The starting design is a helical minibinder of 73 residues, and its target is an S26 family signal peptidase from Alphaproteobacteria.

Target sequence: MSRRPFIALALGGVGCALLAWRPAPPRLMWNTTSSVPIGAYWLRPPGALRVGDIVAVDPPPPVARWLATRGLLPAGVPLLKPVAGLPGQVVCRTRDLVTIDGQPIGQARQRDRLGRPLPRWSGCHRLAQDELFLMNAQAPASFDGRYFGVTRRADVLARAERLGASGDDGLRAGGRP

Starting binder sequence: MSEHMKELEKIRKKVKENPENAEKYKKELEELAEKIIKEIDGVKDYGGGTGRRLIDEYFDVLALINEVEEIIQ

Folding the sequences together gives this model.
């Protein structure tokens, strides 16, 4: 019995496995929220995440509905947020102050722009292996984990990279003469 | 279904049936939102799941408030 049928089956099996394992192609996304810089983002597989990485996430359904009714994020559009906390870290909120491992990272507001109270959760939580904390300390108006709590890793769709973020786009907002 | 979500659905039905009373129902929704916020403030162990449920319920109430505001306009 020749080896040719086995080789053909093996090559066919490897071909199908390679196609099934091919990483999803990167996608472009335009961010219109205030939580991260406005602009086009290149979406990549999330891989190993680090503090400071921007991720595209599915917001919890009630949050998604609320954002859509405010015109802040259309239905079905992922939320872009930076990672502030990783598994094993301890996230605390004491009144308005948010800390990670005892280090202050920012404050929550008590009310939104329309004067409605924002959630004021309190206490401490150690992030489980399937949890992240998303918060942009640089954006006081960002609607992120300081209000809606931890994010499940399964809800992270992608890691997002801003197009032209390295300064070679030449005309960042701060660089215009 | 929690008591808050039962109340929310009751108000949602009133809005559908009597949109001319939208200002009144907006005030009822704001009272419900305030009640939920006070309960969130009382949660001592945020990671225990009650805090997450209450936060989700709060945003459902806010979403209906936004819809009612569009009817008023």
């Amino acid at each position: 019995m020749s080896r040719r049928p086995f080789i053909a089956l093996a090559l066919g099996g490897v071909g199908c496995a390679l196609l099934a394992w091919r990483p999803a192609p990167p996608r472009l996304m335009w961010n219109t929220t205030s939580s991260v810089p406005i602009g086009a983002y290149w979406l990549r597989p999330p891989g190993a995440l680090r503090v400071g990485d921007i991720v595209a996430v599915d917001p919890p359904p009630p949050v998604a509905r609320w954002l859509a009714t405010r015109g802040l994020l259309p239905a079905g559009v992922p939320l872009l947020k930076p990672v502030a906390g990783l598994p094993g870290q301890v996230v605390c909120r004491t009144r308005d102050l948010v800390t990670i491992d005892g280090q202050p990272i920012g404050q929550a507001r008590q009310r939104d722009r329309l004067g409605r109270p924002l959630p004021r959760w309190s206490g401490c939580h150690r992030l489980a292996q399937d949890e992240l904390f998303l918060m942009n300390a640089q954006a006081p108006a960002s609607f992120d984990g300081r209000y809606f709590g931890v994010t499940r890793r399964a809800d992270v769709l992608a890691r997002a990279e801003r197009l032209g973020a390295s300064g070679d786009d030449g005309l960042r907002a701060g660089g215009r003469p | 279904m929690s008591e808050h979500m039962k109340e929310l659905e009751k108000i949602r039905k009133k809005v559908k049936e009597n949109p001319e009373n939208a200002e009144k129902y907006k005030k009822e929704l704001e009272e419900l939102a305030e009640k939920i916020i006070k309960e969130i403030d009382g949660v001592k162990d945020y990671g225990g799941g009650t805090g997450r449920r209450l936060i989700d319920e709060y945003f459902d109430v806010l979403a209906l408030i936004n819809e009612v505001e569009e009817i008023i306009q």

The binder's third helix makes most of the contact. Its F59 sits among the target's P62, V63, W66, P119 and F143, while its D60 forms a salt bridge with the target's R65. The binder's second helix and the loop after it reach the target's R120 and W121. All structures and binding effects described here are predictions from computer models of the interface, not measurements.

## Trial 1: Y58F

Y58F, in the binder's third helix, is predicted to weaken binding. The tyrosine rests against the target's P119, and phenylalanine keeps its ring while dropping its hydroxyl. The variant cannot be placed on the target with confidence, so the cause is uncertain. The starting design remains the running best.

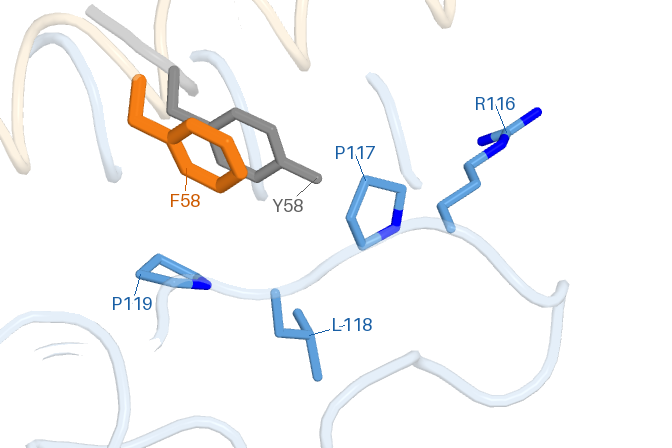
Y58F beside the target's R116 to P119, with the old side chain gray, the new one orange and target residues blue. The close-ups each come from a single predicted structure, whose polar contacts are dashed; the text goes by what most predictions agree on, which may be fewer bonds.

## Trial 2: D41V

With D41V, in the second helix, predicted affinity is lower. The aspartate only grazes the target's R120. Valine removes a negative charge near that arginine and is a mediocre helix former. Either could matter, but the variant has no reliable modelled position to test these ideas against. D41 stays.

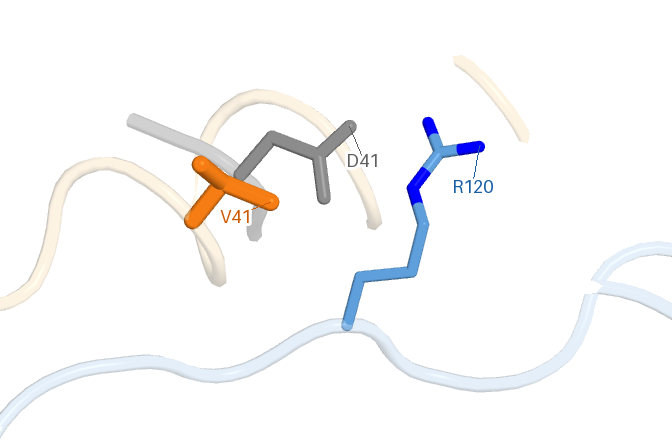
D41V and the target's R120.

## Trial 3: D60E

D60E, in the third helix, is expected to be a much stronger binder. Both acids lie against the target's P62 and form a salt bridge with its R65. Glutamate is one carbon longer and better suited to a helix, so it may make the same pairing with less strain. Elsewhere, the binder's Y46 gains contacts with the target's F133 and G145 backbone. This variant becomes the running best.

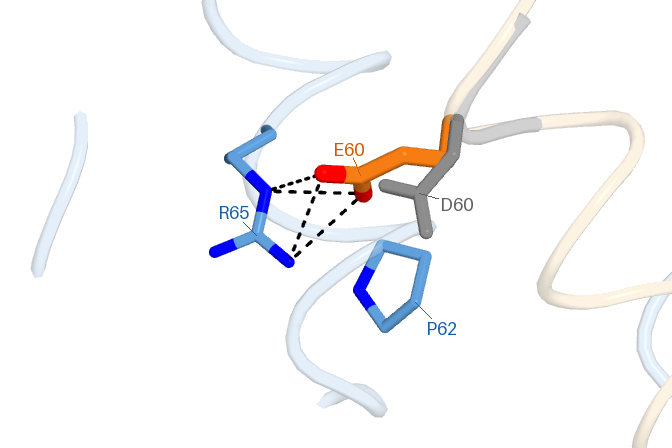
D60E with the target's P62 and R65.

## Trial 4: K44L

Predicted affinity decreases sharply with K44L, in the loop after the second helix. Lysine brushes the target's S122, and leucine adds only a faint touch on G123, giving the hydrophobic side chain little to bury itself against. The binder's Y46 also loses its contacts with the target's F133 and G145, which suggests a disturbed loop. K44 is retained.

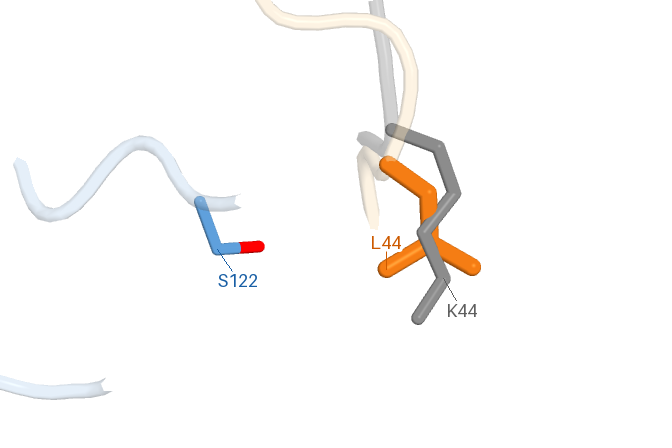
K44L next to the target's S122.

## Trial 5: I37S

I37S, in the second helix, is predicted to be highly damaging. Isoleucine presses against the target's P117, whereas the small, polar serine just skims R120. The binder's I55 also leaves the target's P119, although other contacts form with W121. Losing hydrophobic bulk beside this proline-rich target loop is a likely cause, and the mutation is dropped.

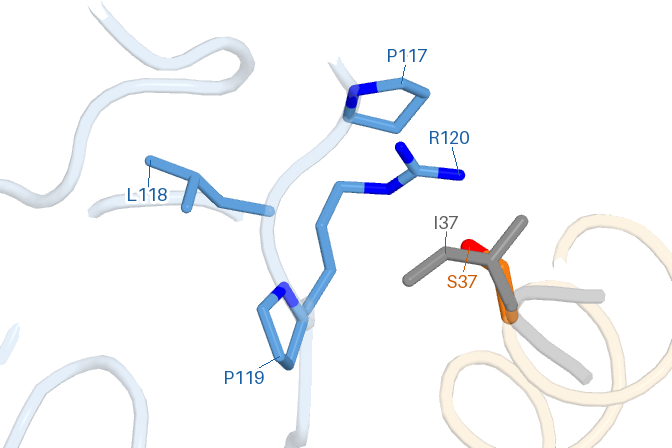
I37S alongside the target's P117 to R120.

## Trial 6: D56Q

For D56Q, in the third helix, predicted affinity is much lower. Aspartate contacts the target's P62, and glutamine reaches both P60 and P62. The binder's R52 trades a hydrogen bond to the target's V150 backbone for a salt bridge with E131. These contacts do not readily explain the drop, though a flexible polar amide may gain little from lying on prolines. The running best is unchanged.

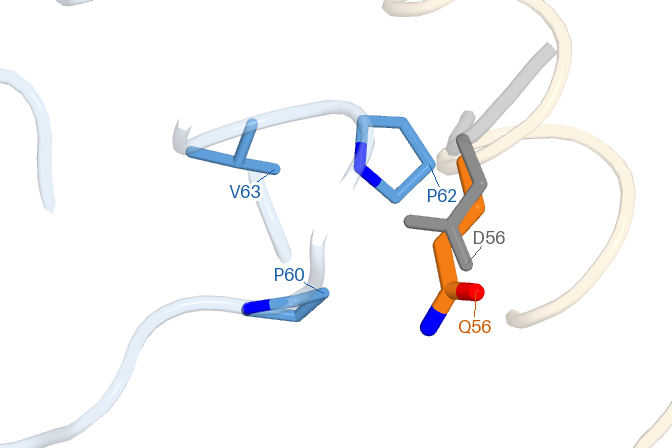
D56Q near the target's P60, P62 and V63.

## Trial 7: D56Y

D56Y is predicted to strengthen binding. Like glutamine, tyrosine extends the contact from the target's P62 to P60, but it offers a flat aromatic face, which often stacks well on proline rings. The binder's Y46 also rearranges, forming hydrogen bonds with the backbone of the target's S122 and V150. The running best now carries D56Y and D60E.

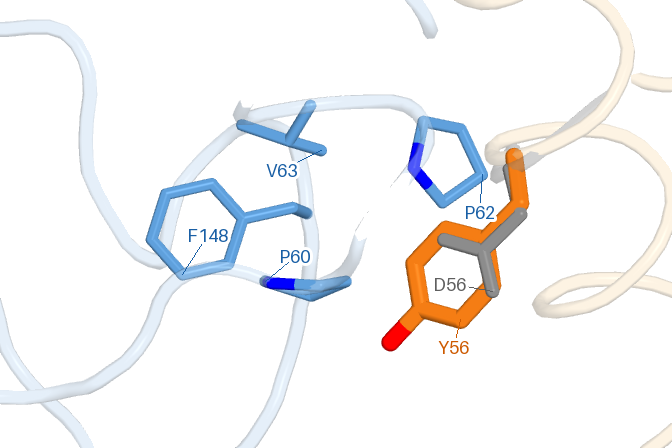
D56Y with the target's P60, P62, V63 and F148.

## Trial 8: I55P

I55P, in the third helix, is expected to be a far weaker binder. Isoleucine fits against the target's P119 and W121. Proline lacks the backbone amide hydrogen that a helix needs, so it may distort the binder's main contact surface. That remains an inference, as the modelling yields no trustworthy arrangement for this complex. I55 is kept.

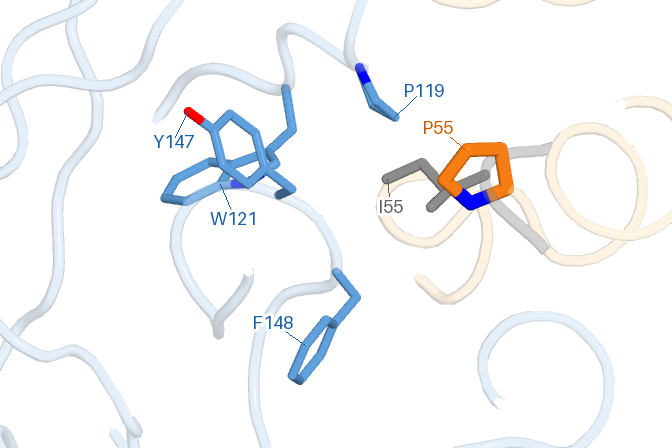
I55P, with the variant laid onto the earlier design's pose, near the target's P119, W121, Y147 and F148.

## Trial 9: G47N

Predicted affinity decreases with the loop mutation G47N. Glycine hardly meets the target's H125, and asparagine makes fuller contact with it. However, the binder's Y46 loses its hydrogen bonds to the target's S122 and V150, and its D41 loses a salt bridge with R120. Glycine's backbone freedom may be worth more than the added contact, and G47 stays.

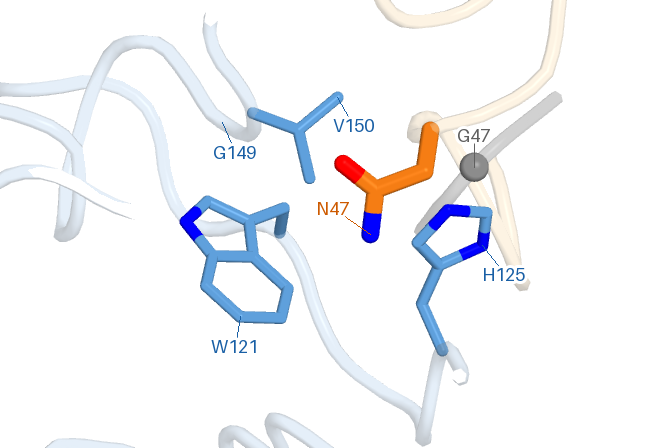
G47N among the target's W121, H125, G149 and V150.

## Trial 10: I37L

I37L is predicted to be tolerated, with essentially no change in affinity. Where isoleucine contacts the target's P117, leucine leans on R120. Taken with the serine result, this suggests that binder position 37 needs hydrophobic bulk more than one exact shape or partner. With no clear gain, the running best keeps isoleucine.

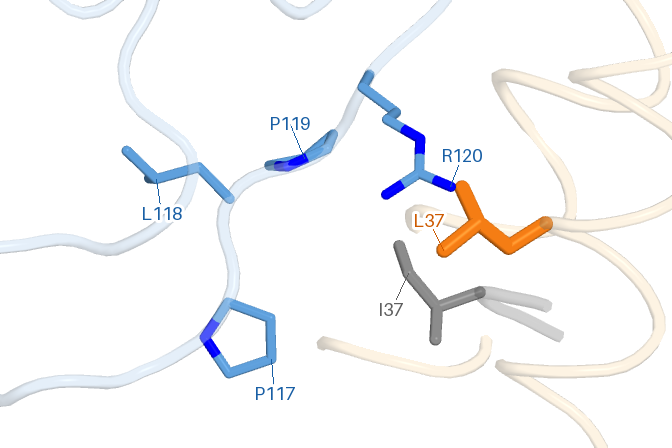
I37L beside the target's P117 to R120.

## Trial 11: I65E

I65E, in the third helix, is predicted to weaken binding. Isoleucine makes only glancing contact with the target's R116. Glutamate could in principle pair with that arginine, but it makes no lasting contact with the target. The binder's I37 also loses the target's P117, so the isoleucine may help hold the binder's helices in place. The mutation is set aside.

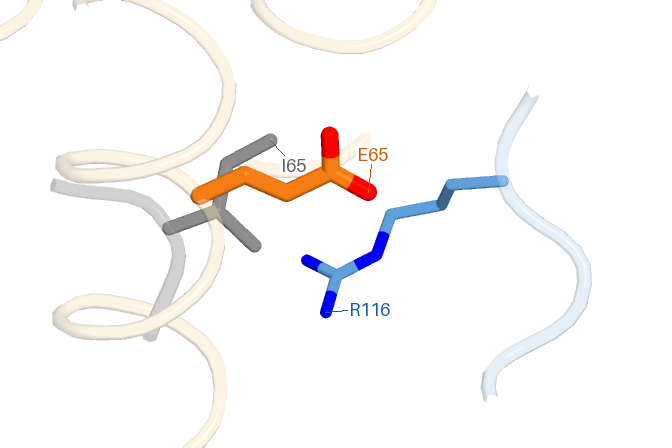
I65E and the target's R116.

## Trial 12: Y56I

With Y56I, predicted affinity is far lower. Isoleucine still contacts the target's P60 and P62, while the binder's N66 loses a hydrogen bond to the target's R116. Glutamine, isoleucine and tyrosine all reach both prolines, yet only tyrosine is favored. The broad ring therefore seems to matter more than reach or hydrophobicity alone, and Y56 stays.

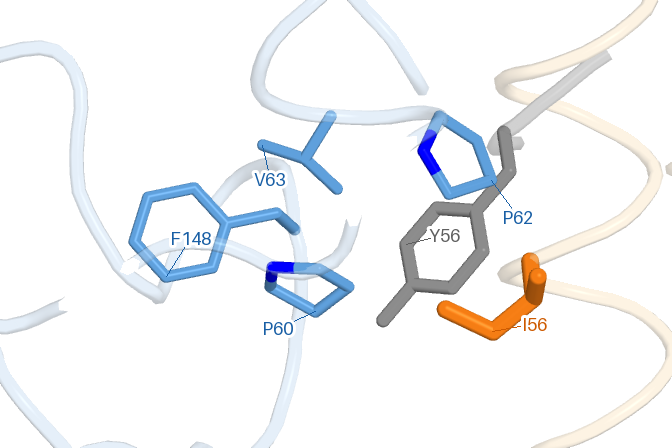
Y56I with the target's P60, P62, V63 and F148.

## Trial 13: D45P

The loop mutation D45P leaves predicted affinity about the same. Aspartate sits at the fringe of the target's S122, while proline settles against W121. Elsewhere, the target's R116 gains a salt bridge with the binder's E30, but loses its hydrogen bond to the binder's N66 and comes near the like charge of K26. Gains and losses may cancel, and the running best stands.

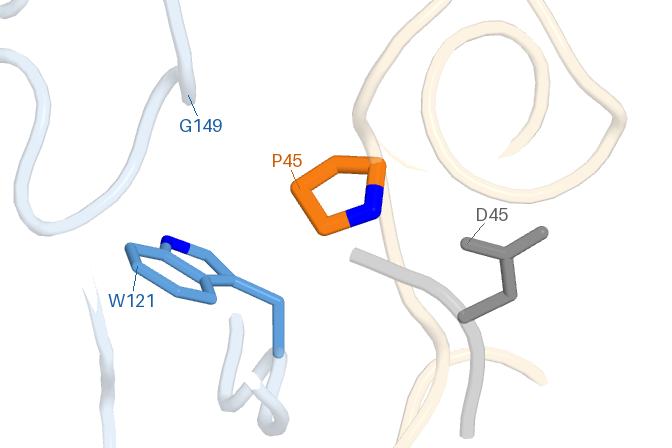
D45P, with the old binder laid onto the new pose, near the target's W121 and G149.

## Trial 14: R52I

R52I, in the third helix, is predicted to be strongly damaging. Both side chains make only light contact with the target's V150, and no contact is seen to be lost, so the interface offers no clear explanation. Arginine's charge or its greater helix preference may contribute. R52 is retained.

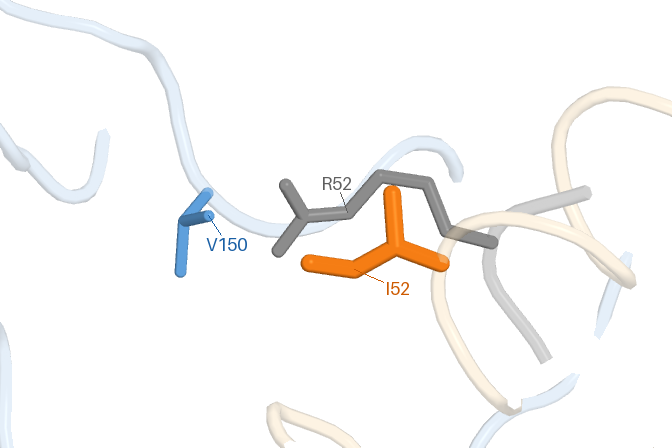
R52I next to the target's V150.

## Trial 15: A63Q

Predicted affinity decreases steeply with A63Q, also in the third helix. Alanine tucks against the target's R65 and W66. Glutamine gives up both to contact T69 and form a hydrogen bond with it, and the binder's I55 comes away from the target's P119. The larger side chain probably keeps the two helices from sitting closely, at a cost the new bond cannot repay. A63 stays.

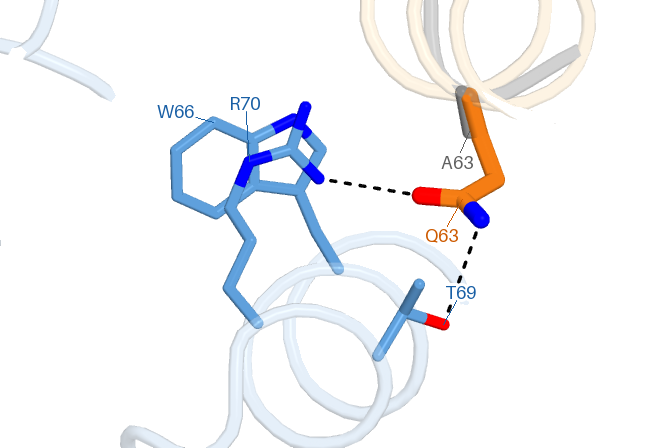
A63Q, with the old binder laid onto the new pose, near the target's W66, T69 and R70.

## Trial 16: Y58L

Y58L is predicted to be advantageous. In the running best, tyrosine contacts the target's P117 and P119 and forms a hydrogen bond with the P117 backbone. Leucine keeps only P119, but the binder's F59 gains the target's V63 and F148, and its I40 gains W121. A smaller side chain may let these neighbors seat better. Phenylalanine keeps the bulky ring and was unfavorable, though in an earlier design. Y58L joins the running best.

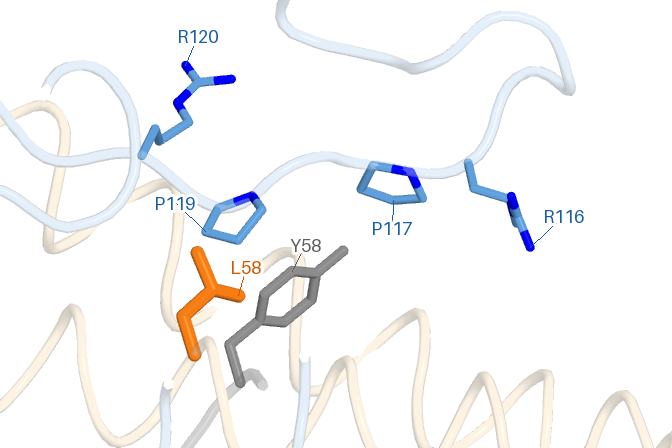
Y58L with the target's R116, P117, P119 and R120.

## Trial 17: I40S

I40S, in the second helix, is predicted to be tolerated, with affinity little changed. Isoleucine lies against the target's W121, while serine only brushes S122, and the binder's D45 picks up contact with the target's H125. The I40 contact has come and gone across variants, which fits a minor role. The mutation is not carried forward.

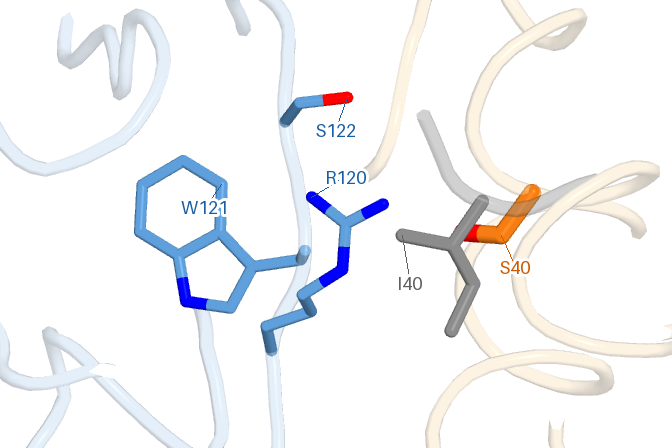
I40S beside the target's R120, W121 and S122.

## The final design

The best design overall carries D56Y, Y58L and D60E. Its predicted affinity is much higher than that of the starting design, and its interface is modelled with confidence.

Final binder sequence: MSEHMKELEKIRKKVKENPENAEKYKKELEELAEKIIKEIDGVKDYGGGTGRRLIYELFEVLALINEVEEIIQ

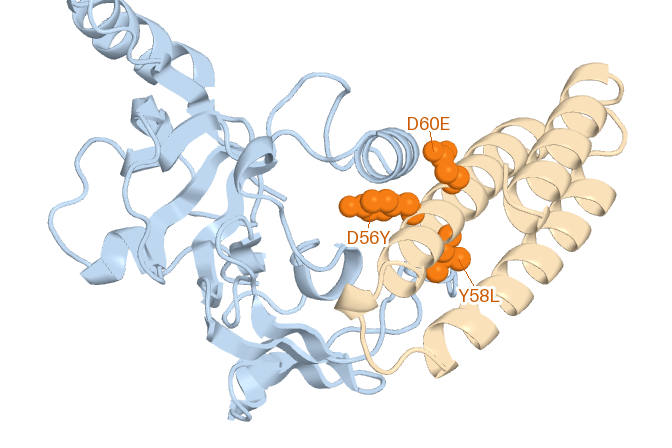
The whole final complex, with the target pale blue, the binder pale orange and the side chains that differ from the start as orange spheres.

## What this target wants from a binder

The predictions favor a helix laid across the target's hydrophobic, proline-rich surface. At its center, the binder's F59, never mutated here, contacts the target's P62, V63, W66, P119, F143 and F148. Around it, the favored binder residues are an aromatic tyrosine at 56 over the target's P60 and P62, leucine at 58 against P119, and a small alanine at 63 against W66. Binder position 55 is best left as isoleucine near the target's W121, and position 37 takes either isoleucine or leucine.

At the rim, the predictions favor glutamate at binder position 60, paired with the target's R65. They also favor keeping the binder's D41 and R52, which in the final model form salt bridges with the target's R120 and E131. In the binder's loop, K44 and Y46 make backbone hydrogen bonds with the target's C124, and G47 is preferred to asparagine. Binder positions 40 and 45 appear more forgiving.

The changes to avoid, by these predictions, are proline at binder position 55, serine at 37, glutamine or isoleucine at 56, added bulk at 63, glutamate at 65, and hydrophobic replacements for D41, K44 or R52. An added contact does not by itself mean higher predicted affinity, so each mutation is best judged together with what its neighbors gain and lose.